A surface crowded with charged side chains poses a particular problem for a binder: every charge it covers must be compensated for the water it loses, while the nonpolar groups in between call for a close fit. The site examined here, on a DUF488 family protein from the Terrabacteria group, was of this kind, with glutamates, aspartates and lysines interspersed with tryptophans and aliphatic residues across loops and helices.

Target sequence: MSILLRRIYDENKTLGGHRVLIDRVWPRGISKEDAELDEWLKEIAPSPDLRKWFNHDPAKFNTFKEAYRKEIKANSEAQSKIQELKAVAADKRLILLFGAKDKEHNHAVVLKEIIEDK

Starting nanobody sequence: EVQLVESGGGLVQPGGSLRLSCAASGFLSISTETIGWVRRAPGKGEELVARIHAFLDKTYYADSVKGRFTISADISKNTAYLQMNSLRVEDTAVYYCARVVYYDGSTVKVYIWGQGTLVTVSS

The two are predicted to dock like this:
């Protein structure tokens, strides 16, 4: 599988591949044209309550991972979207776009692990 | 459960028109999902005819149908349409509504298929 994580605010040039935004809320200041998305899968993003509790705190990241994995397991729509993303990643480069400033402690890192069965 | 249900196929003379409908149900929303039409003629491979992502305002048409076919979406009815004008004998195929995952210029990856509707163009 070829899965890349890209912060949508840090792209000078878009990378080729299947481009999927995985944030619940549209990134402020980014037009649909500039984003060059293939999909926006907001239904697989962490719940608003979980995101608020996490608040990008690295010290909470391990607990956040466990909670987010539980949310996905309990959500049949999210599981269906995971299967779609696995199918894409098997055949071409999948690019998961996110807005979070911390590139190491965010939901995209967790979602990549889930798609890779890790 | 997610389903795609096509209708509107039939027999038509060359130069005629048909409109295909694709009703989506379950958690599938045509406003936020890429929906397309894939056709298959007897003994032929699959051809992505058109696709639409309503929210992203993105459409695609195969070169073979550009200017003749129009894909559209009615979000309130969760239904996509394919308006087919100036039909030719070579447009004869089974037309499938599809949840399209990607298209690489030669191969279409589909996650959910409809049952198909036959379009026959014959004088």
């Amino acid at each position: 599988m070829s899965i890349l994580l890209r912060r949508i605010y840090d792209e000078n040039k878009t990378l080729g591949g299947h481009r999927v935004l995985i944030d619940r809320v549209w990134p402020r200041g980014i037009s649909k044209e500039d984003a060059e998305l293939d999909e926006w899968l907001k239904e697989i993003a962490p719940s608003p309550d979980l995101r608020k509790w996490f608040n990008h705190d690295p010290a909470k990241f391990n607990t956040f991972k466990e909670a987010y994995r539980k949310e996905i397991k309990a959500n049949s729509e999210a599981q269906s979207k995971i299967q779609e993303l696995k199918a894409v990643a098997a055949d071409k480069r999948l690019i998961l776009l996110f807005g979070a400033k911390d590139k190491e402690h965010n939901h995209a890192v967790v979602l990549k692990e889930i798609i890779e069965d890790k | 459960e997610v389903q795609l249900v096509e209708s509107g196929g039939g027999l038509v003379q060359p130069g005629g028109s048909l409109r295909l409908s694709c009703a989506a149900s379950g958690f599938l929303s045509i406003s936020t999902e890429t929906i397309g039409w894939v056709r298959r003629a007897p003994g032929k491979g699959e051809e992505l005819v058109a696709r639409i992502h309503a929210f992203l305002d993105k459409t695609y048409y195969a070169d073979s149908v550009k200017g003749r076919f129009t894909i559209s979406a009615d979000i309130s009815k969760n239904t996509a349409y394919l308006q087919m004008n100036s039909l030719r004998v070579e447009d004869t195929a089974v037309y499938y509504c599809a949840r399209v995952v990607y298209y690489d210029g030669s191969t279409v990856k589909v996650y959910i298929w409809g049952q198909g509707t036959l379009v026959t163009v014959s004088s």

All structures and binding outcomes described here were computed rather than measured. Residues were numbered sequentially along each chain, without an antibody numbering scheme. Each candidate carried substitutions in the nanobody and was compared with the baseline, the best design up to that point.

The modelled interface after T32R+L56H was plausibly less stable than that of the starting design. Binder T32 in CDR1 had only grazed target E39 and W40, whereas L56 in CDR2 had rested against target W26, L37 and D38. The candidate could not be placed reliably on the target, so its new contacts were unknown. A polar histidine may have suited this partly hydrophobic patch poorly, although the bulky arginine could also have been responsible.

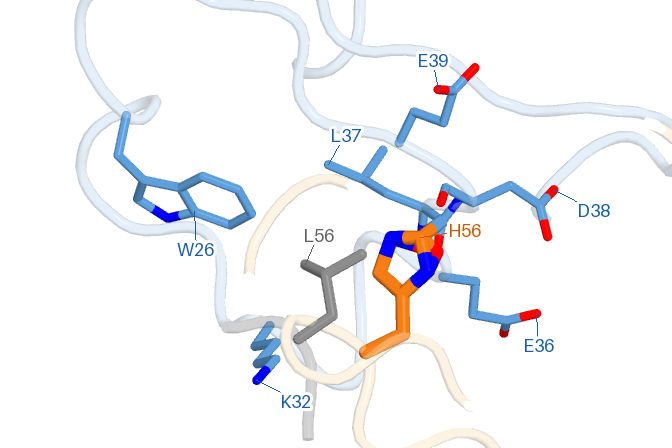
The L56H substitution, with the old side chain in gray, the new one in orange, and target residues including W26, L37 and D38 in blue. Throughout, dashed lines are the polar contacts of just the one model drawn; the discussion ignores those that don't recur across predictions.

Grafting F27L+Y102R onto the baseline was predicted to loosen its grip on the target. Binder F27 had lain against target E77 and S80, and Y102 in CDR3 had contacted target V88, D91 and K92 while hydrogen bonding to D91. No dependable binding geometry emerged. Both substitutions removed an aromatic ring from the interface, and the arginine may also have been repelled by target K92.

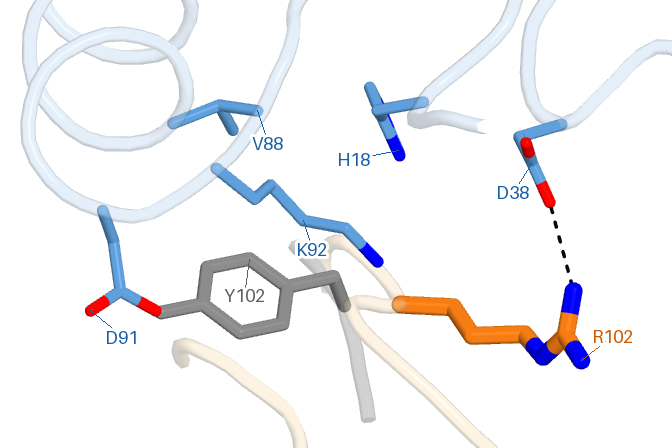
Y102R beside target residues including V88, D91 and K92.

According to the structural model, F27L+T32A+D57T decreased binding to the target. Binder D57 had made no persistent contact and T32 only a marginal one, leaving F27, against target E77 and S80, as the only well-engaged residue of the three. Loss of its ring was a possible cause, but the candidate's placement was uncertain, and effects on loop shape could not be excluded.

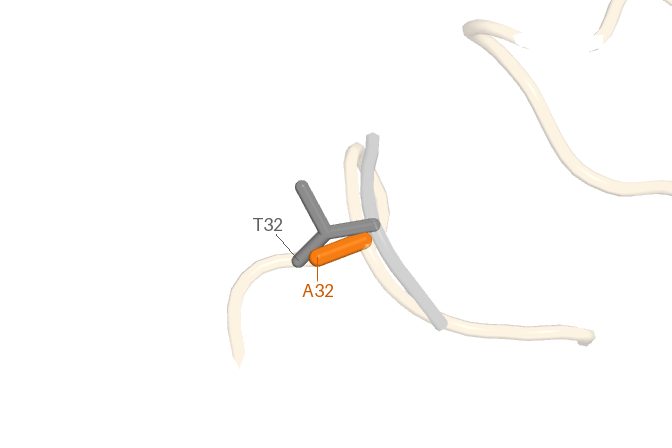
T32A, with the candidate superimposed on the baseline pose and no target residue near enough to be drawn.

The computed verdict on E33R+K109L was reduced binding. Binder E33 had formed a salt bridge with target K81 while lying close to the like charges of target E43, E77 and E84, and binder K109 had paired with target D91. Leucine could not keep that pairing, and arginine at position 33 might have traded repulsion from the acids for repulsion from K81. Without a trustworthy pose, neither explanation could be checked.

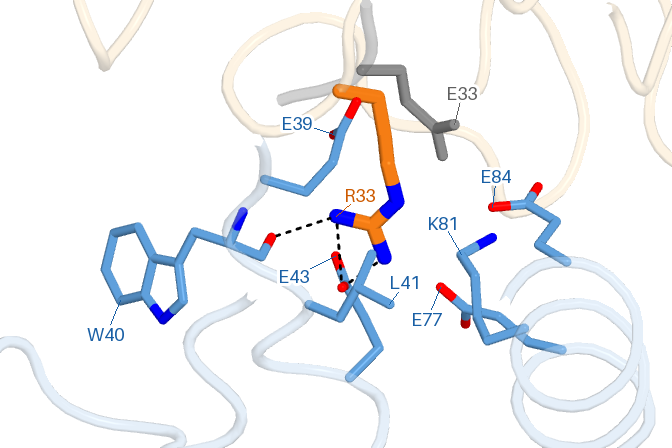
E33R among target residues including E43, E77, K81 and E84.

Predicted affinity after H53Q+Y111A stood below that of the baseline. Binder H53 had lightly brushed target D38, E39 and W40, and Y111 in CDR3 had leaned on target Q83 and E84. The modelled complex was too uncertain to show what replaced these contacts, and the loss could not be assigned to either substitution.

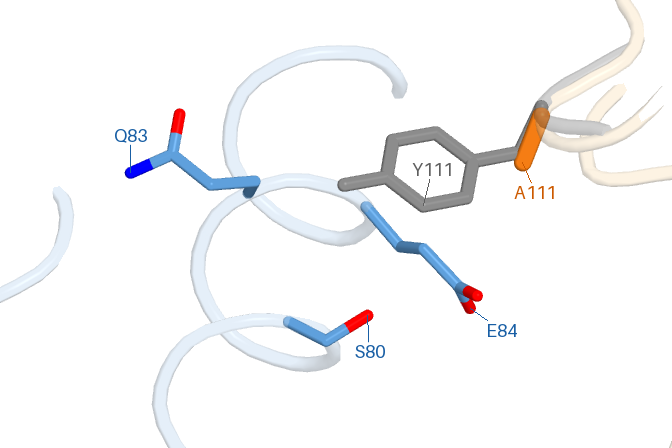
Y111A, superimposed on the baseline pose, with target S80, Q83 and E84.

For V101H+Y102R+Y111L, the result was a loss of predicted binding relative to the baseline. All three positions lay in CDR3: V101 had just reached target H18, E84 and V88, Y102 had engaged target V88, D91 and K92, and Y111 had covered target Q83 and E84. The new side chains could not be located with confidence. Putting a polar and a charged residue near V88 may have spoiled a nonpolar contact.

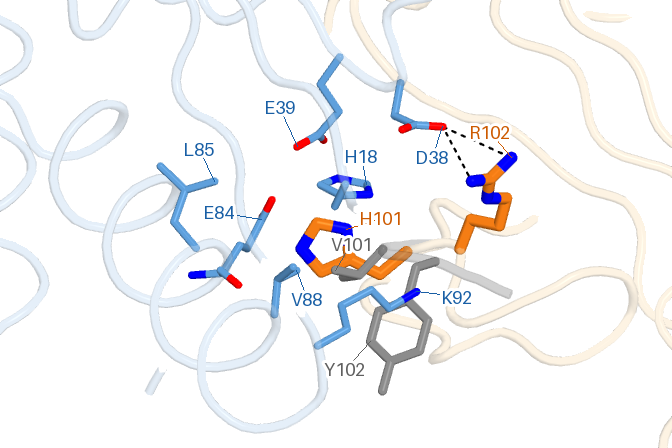
V101H and Y102R with target residues including H18, E84, V88 and K92.

With F27I+V100I+Y102G, the computed interface was plausibly less stable, and the starting design remained the baseline. Binder V100 had only skimmed target E39, whereas F27 had been seated on target E77 and S80 and Y102 on target V88, D91 and K92. No reliable pose was obtained, but glycine could supply neither the tyrosine's packing nor a side-chain hydrogen bond, and it may have made CDR3 more flexible.

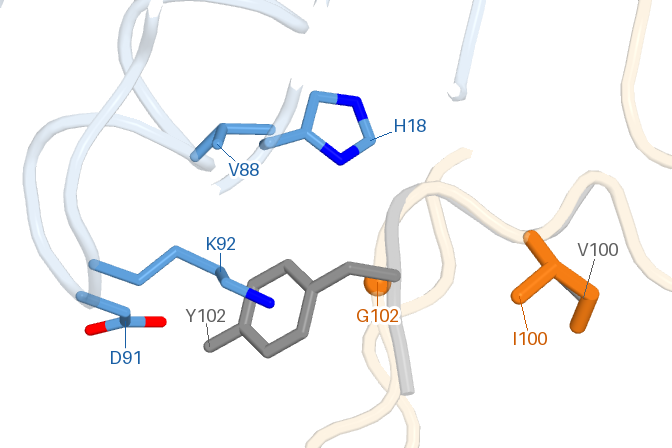
V100I and Y102G, superimposed on the baseline pose, with target H18, V88, D91 and K92.

Introducing L56F+V101L greatly improved the nanobody's predicted grip on the target. Binder F56 kept the leucine's contacts with target W26 and L37, and reached K32 and E39 in place of D38. Binder L101 settled against target E84 and V88, which the shorter valine had scarcely met. Elsewhere, binder E33 no longer lay near the like charge of target E77, binder K58 lost its salt bridge to target D38, and binder Y102 lost its packing against target V88. Fuller hydrophobic packing probably outweighed these losses, although the two substitutions were not tested separately. Both were carried forward.

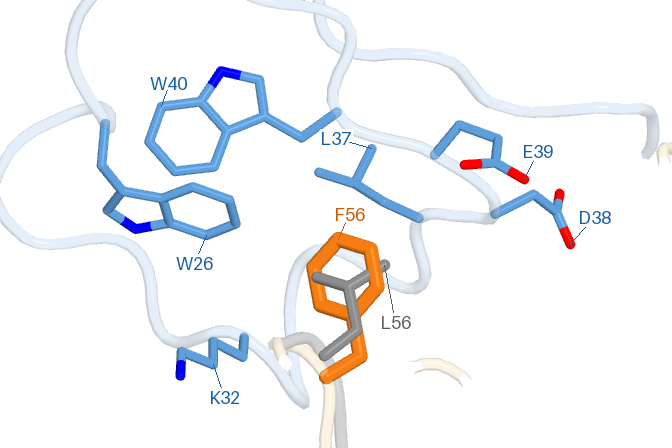
L56F with target residues including W26, K32, L37 and E39.

In the structural model, E33S+H53N increased binding over the new baseline. Binder S33 replaced the salt bridge to target K81 with a hydrogen bond, and it brought no negative charge close to target E43 and E84. Binder N53, like the histidine before it, made only glancing contact with target D38 and E39. Relief of repulsion while keeping a partner for K81 was a reasonable explanation, though a contribution from N53 remained possible. This candidate became the baseline.

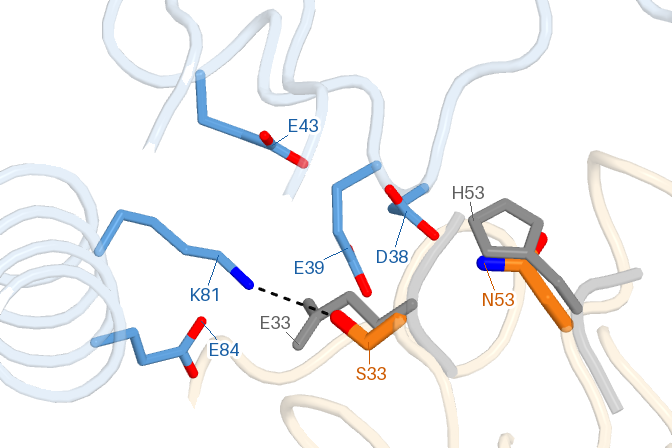
E33S and H53N with target D38, E39, E43, K81 and E84.

The verdict on F55Y+L101I was sharply reduced predicted binding. Binder Y55 retained the phenylalanine's contacts with target W26, K32 and W40, including the backbone hydrogen bond to K32, and binder I101 still met target E84 and V88. The contacts therefore did not explain the loss. A cost of burying the tyrosine hydroxyl, or a poorer fit of the β-branched isoleucine, could only be conjectured.

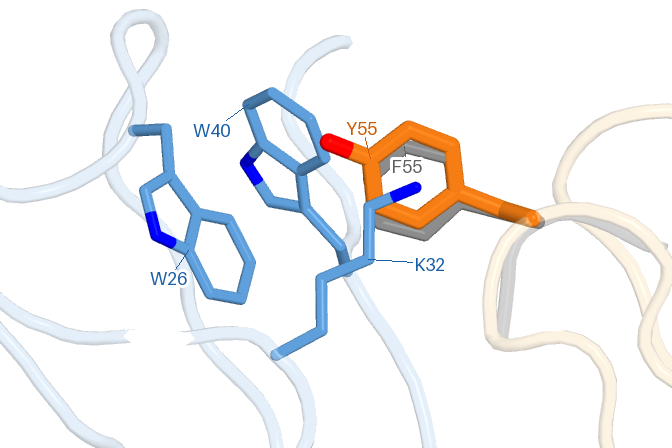
F55Y with target W26, K32 and W40.

Expected affinity after F27Y+F55W stood about level with that of the baseline. Binder Y27 kept the contacts of F27 with target S76, E77 and S80 and added a hydrogen bond to S80, while W55 reproduced the interactions of F55 with target W26, K32 and W40. Both positions appeared to accept these larger aromatic residues, unless opposing effects cancelled. A surface hydrogen bond often gains little because it replaces one to water. Neither substitution was retained.

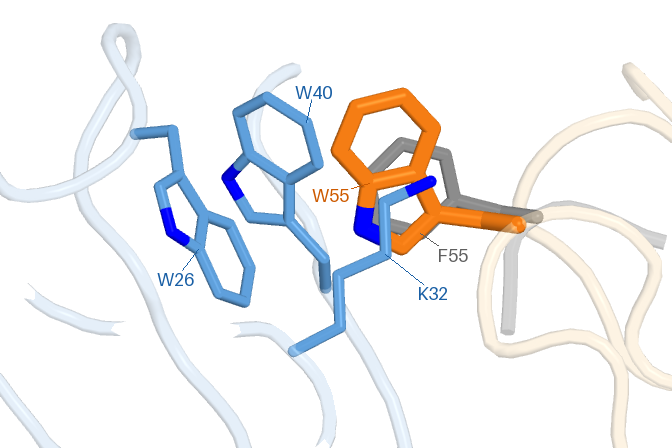
F55W with target W26, K32 and W40.

Modelling of V100I+L101I+Y111V returned a loss of binding relative to the baseline. Binder I100 stayed at the fringe of target E39, and I101 preserved the contacts with target E84 and V88. Binder V111 touched target E84 but no longer reached Q83. L101I had now appeared in two weaker candidates, suggesting that branching near the backbone was unfavorable there, although neither candidate isolated it.

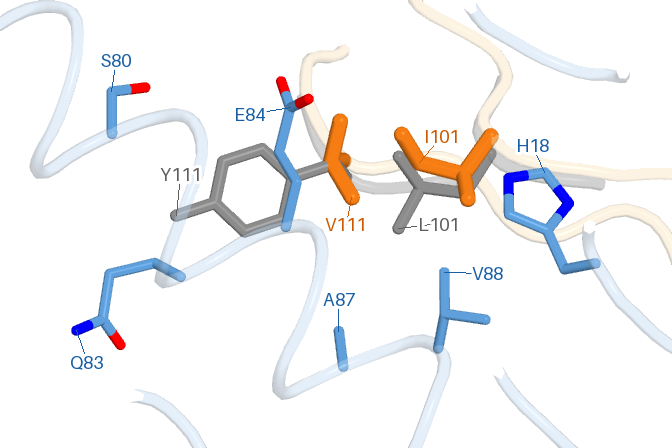
L101I and Y111V with target residues including Q83, E84 and V88.

The predicted interface after R99K+Y111N was plausibly far less stable. Binder R99 in CDR3 had formed salt bridges with both target E39 and E84, whereas K99 kept only the one to E84 and remained near the like charge of target K81. Binder N111 hardly reached E84, where the tyrosine had covered it and Q83, and the hydrogen bond from binder S33 to K81 also disappeared. Arginine's broad guanidinium group probably spanned the two acids in a way that lysine could not, though the asparagine may have shared in the loss.

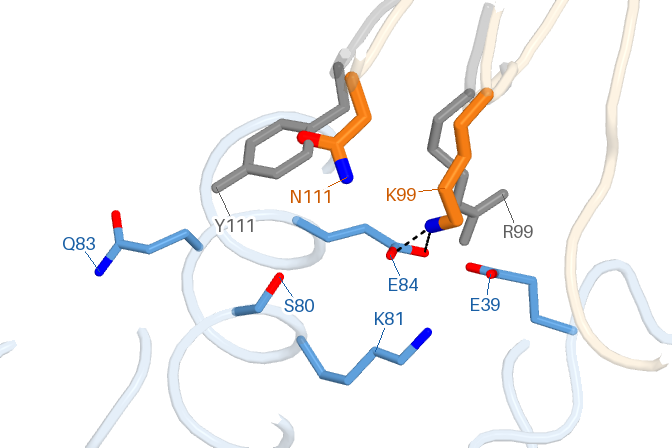
R99K and Y111N with target residues including E39, K81, Q83 and E84.

Adding L101M+K109D to the baseline was predicted to loosen its grip severely. Binder L101 had fitted against target E84 and V88, and K109 had formed a salt bridge with target D91. The candidate had no well-defined position on the target. Charge reversal would be expected to turn the attraction to D91 into repulsion, consistent with the earlier loss involving K109L, but the flexible methionine may also have contributed.

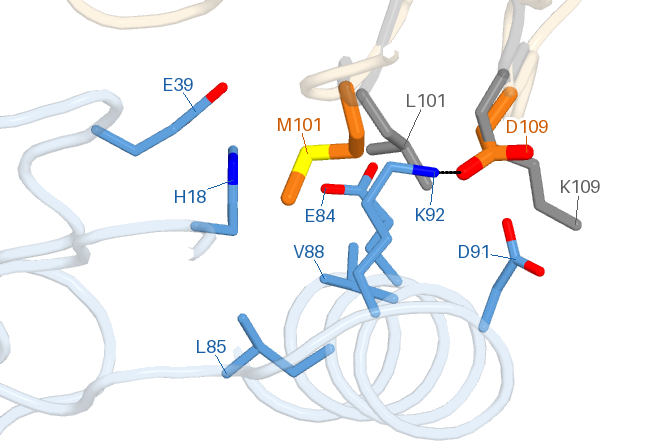
L101M and K109D with target residues including E84, V88 and D91.

According to the model, A54S+K58R+Y111A increased binding to the target. Binder position 54 made no lasting contact as either alanine or serine, and R58 kept the lysine's hydrogen bond to the backbone of target L37. Binder A111 still contacted target E84 but gave up Q83. These contacts did not account for the gain. The result did indicate that Y111 was dispensable in this setting, even though every earlier candidate lacking it, including another with alanine, had fared worse. All three substitutions were kept.

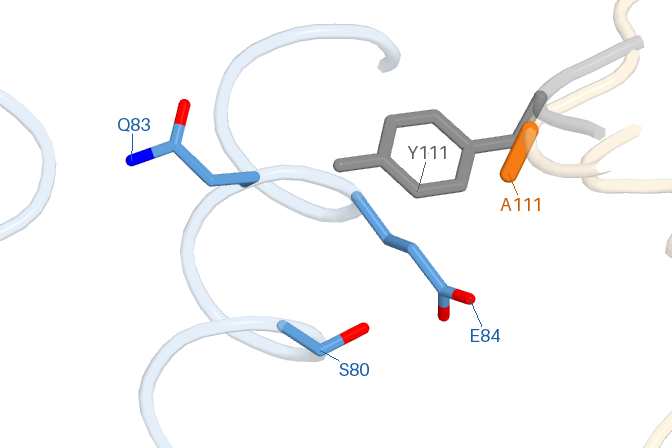
Y111A with target S80, Q83 and E84.

The best design overall thus carried E33S+H53N+A54S+L56F+K58R+V101L+Y111A. Its predicted binding was far better than that of the starting nanobody, and its interface was modelled with confidence.

Final nanobody sequence: EVQLVESGGGLVQPGGSLRLSCAASGFLSISTSTIGWVRRAPGKGEELVARINSFFDRTYYADSVKGRFTISADISKNTAYLQMNSLRVEDTAVYYCARVLYYDGSTVKVAIWGQGTLVTVSS

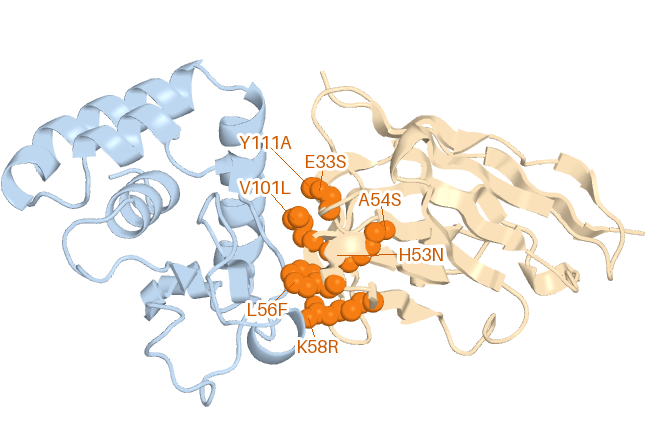
The final complex, with the target in pale blue, the nanobody in pale orange and the side chains that differ from the start as orange spheres.

Taken together, the predictions favored a binder that packed against two regions of the target and matched the charges around them, with the caveat that no substitution was tested alone. At the target loops, they favored aromatic residues in CDR2, with F55 against target W26, K32 and W40, and F56 against target W26, L37 and E39. Tryptophan appeared tolerable at position 55. Along the helical face, they favored an aromatic ring at binder position 27 against target S76, E77 and S80, leucine at 101 against target E84 and V88, and tyrosine at 102 against target V88, D91 and K92. Alanine sufficed at 111.

Among polar contacts, the predictions favored arginine at binder position 99 to bridge target E39 and E84, lysine at 109 to pair with target D91, and a small neutral residue at 33 to hydrogen bond with target K81. Hydrogen bonds from binder T34 to target E39 and from binder R58 to the target L37 backbone completed the set. The changes to avoid were those that accompanied weaker predicted binding: loss of the ring at binder position 27 or 102, arginine at 33, tyrosine at 55, histidine at 56, lysine at 99, isoleucine, methionine or histidine at 101, and removal or reversal of the positive charge at 109.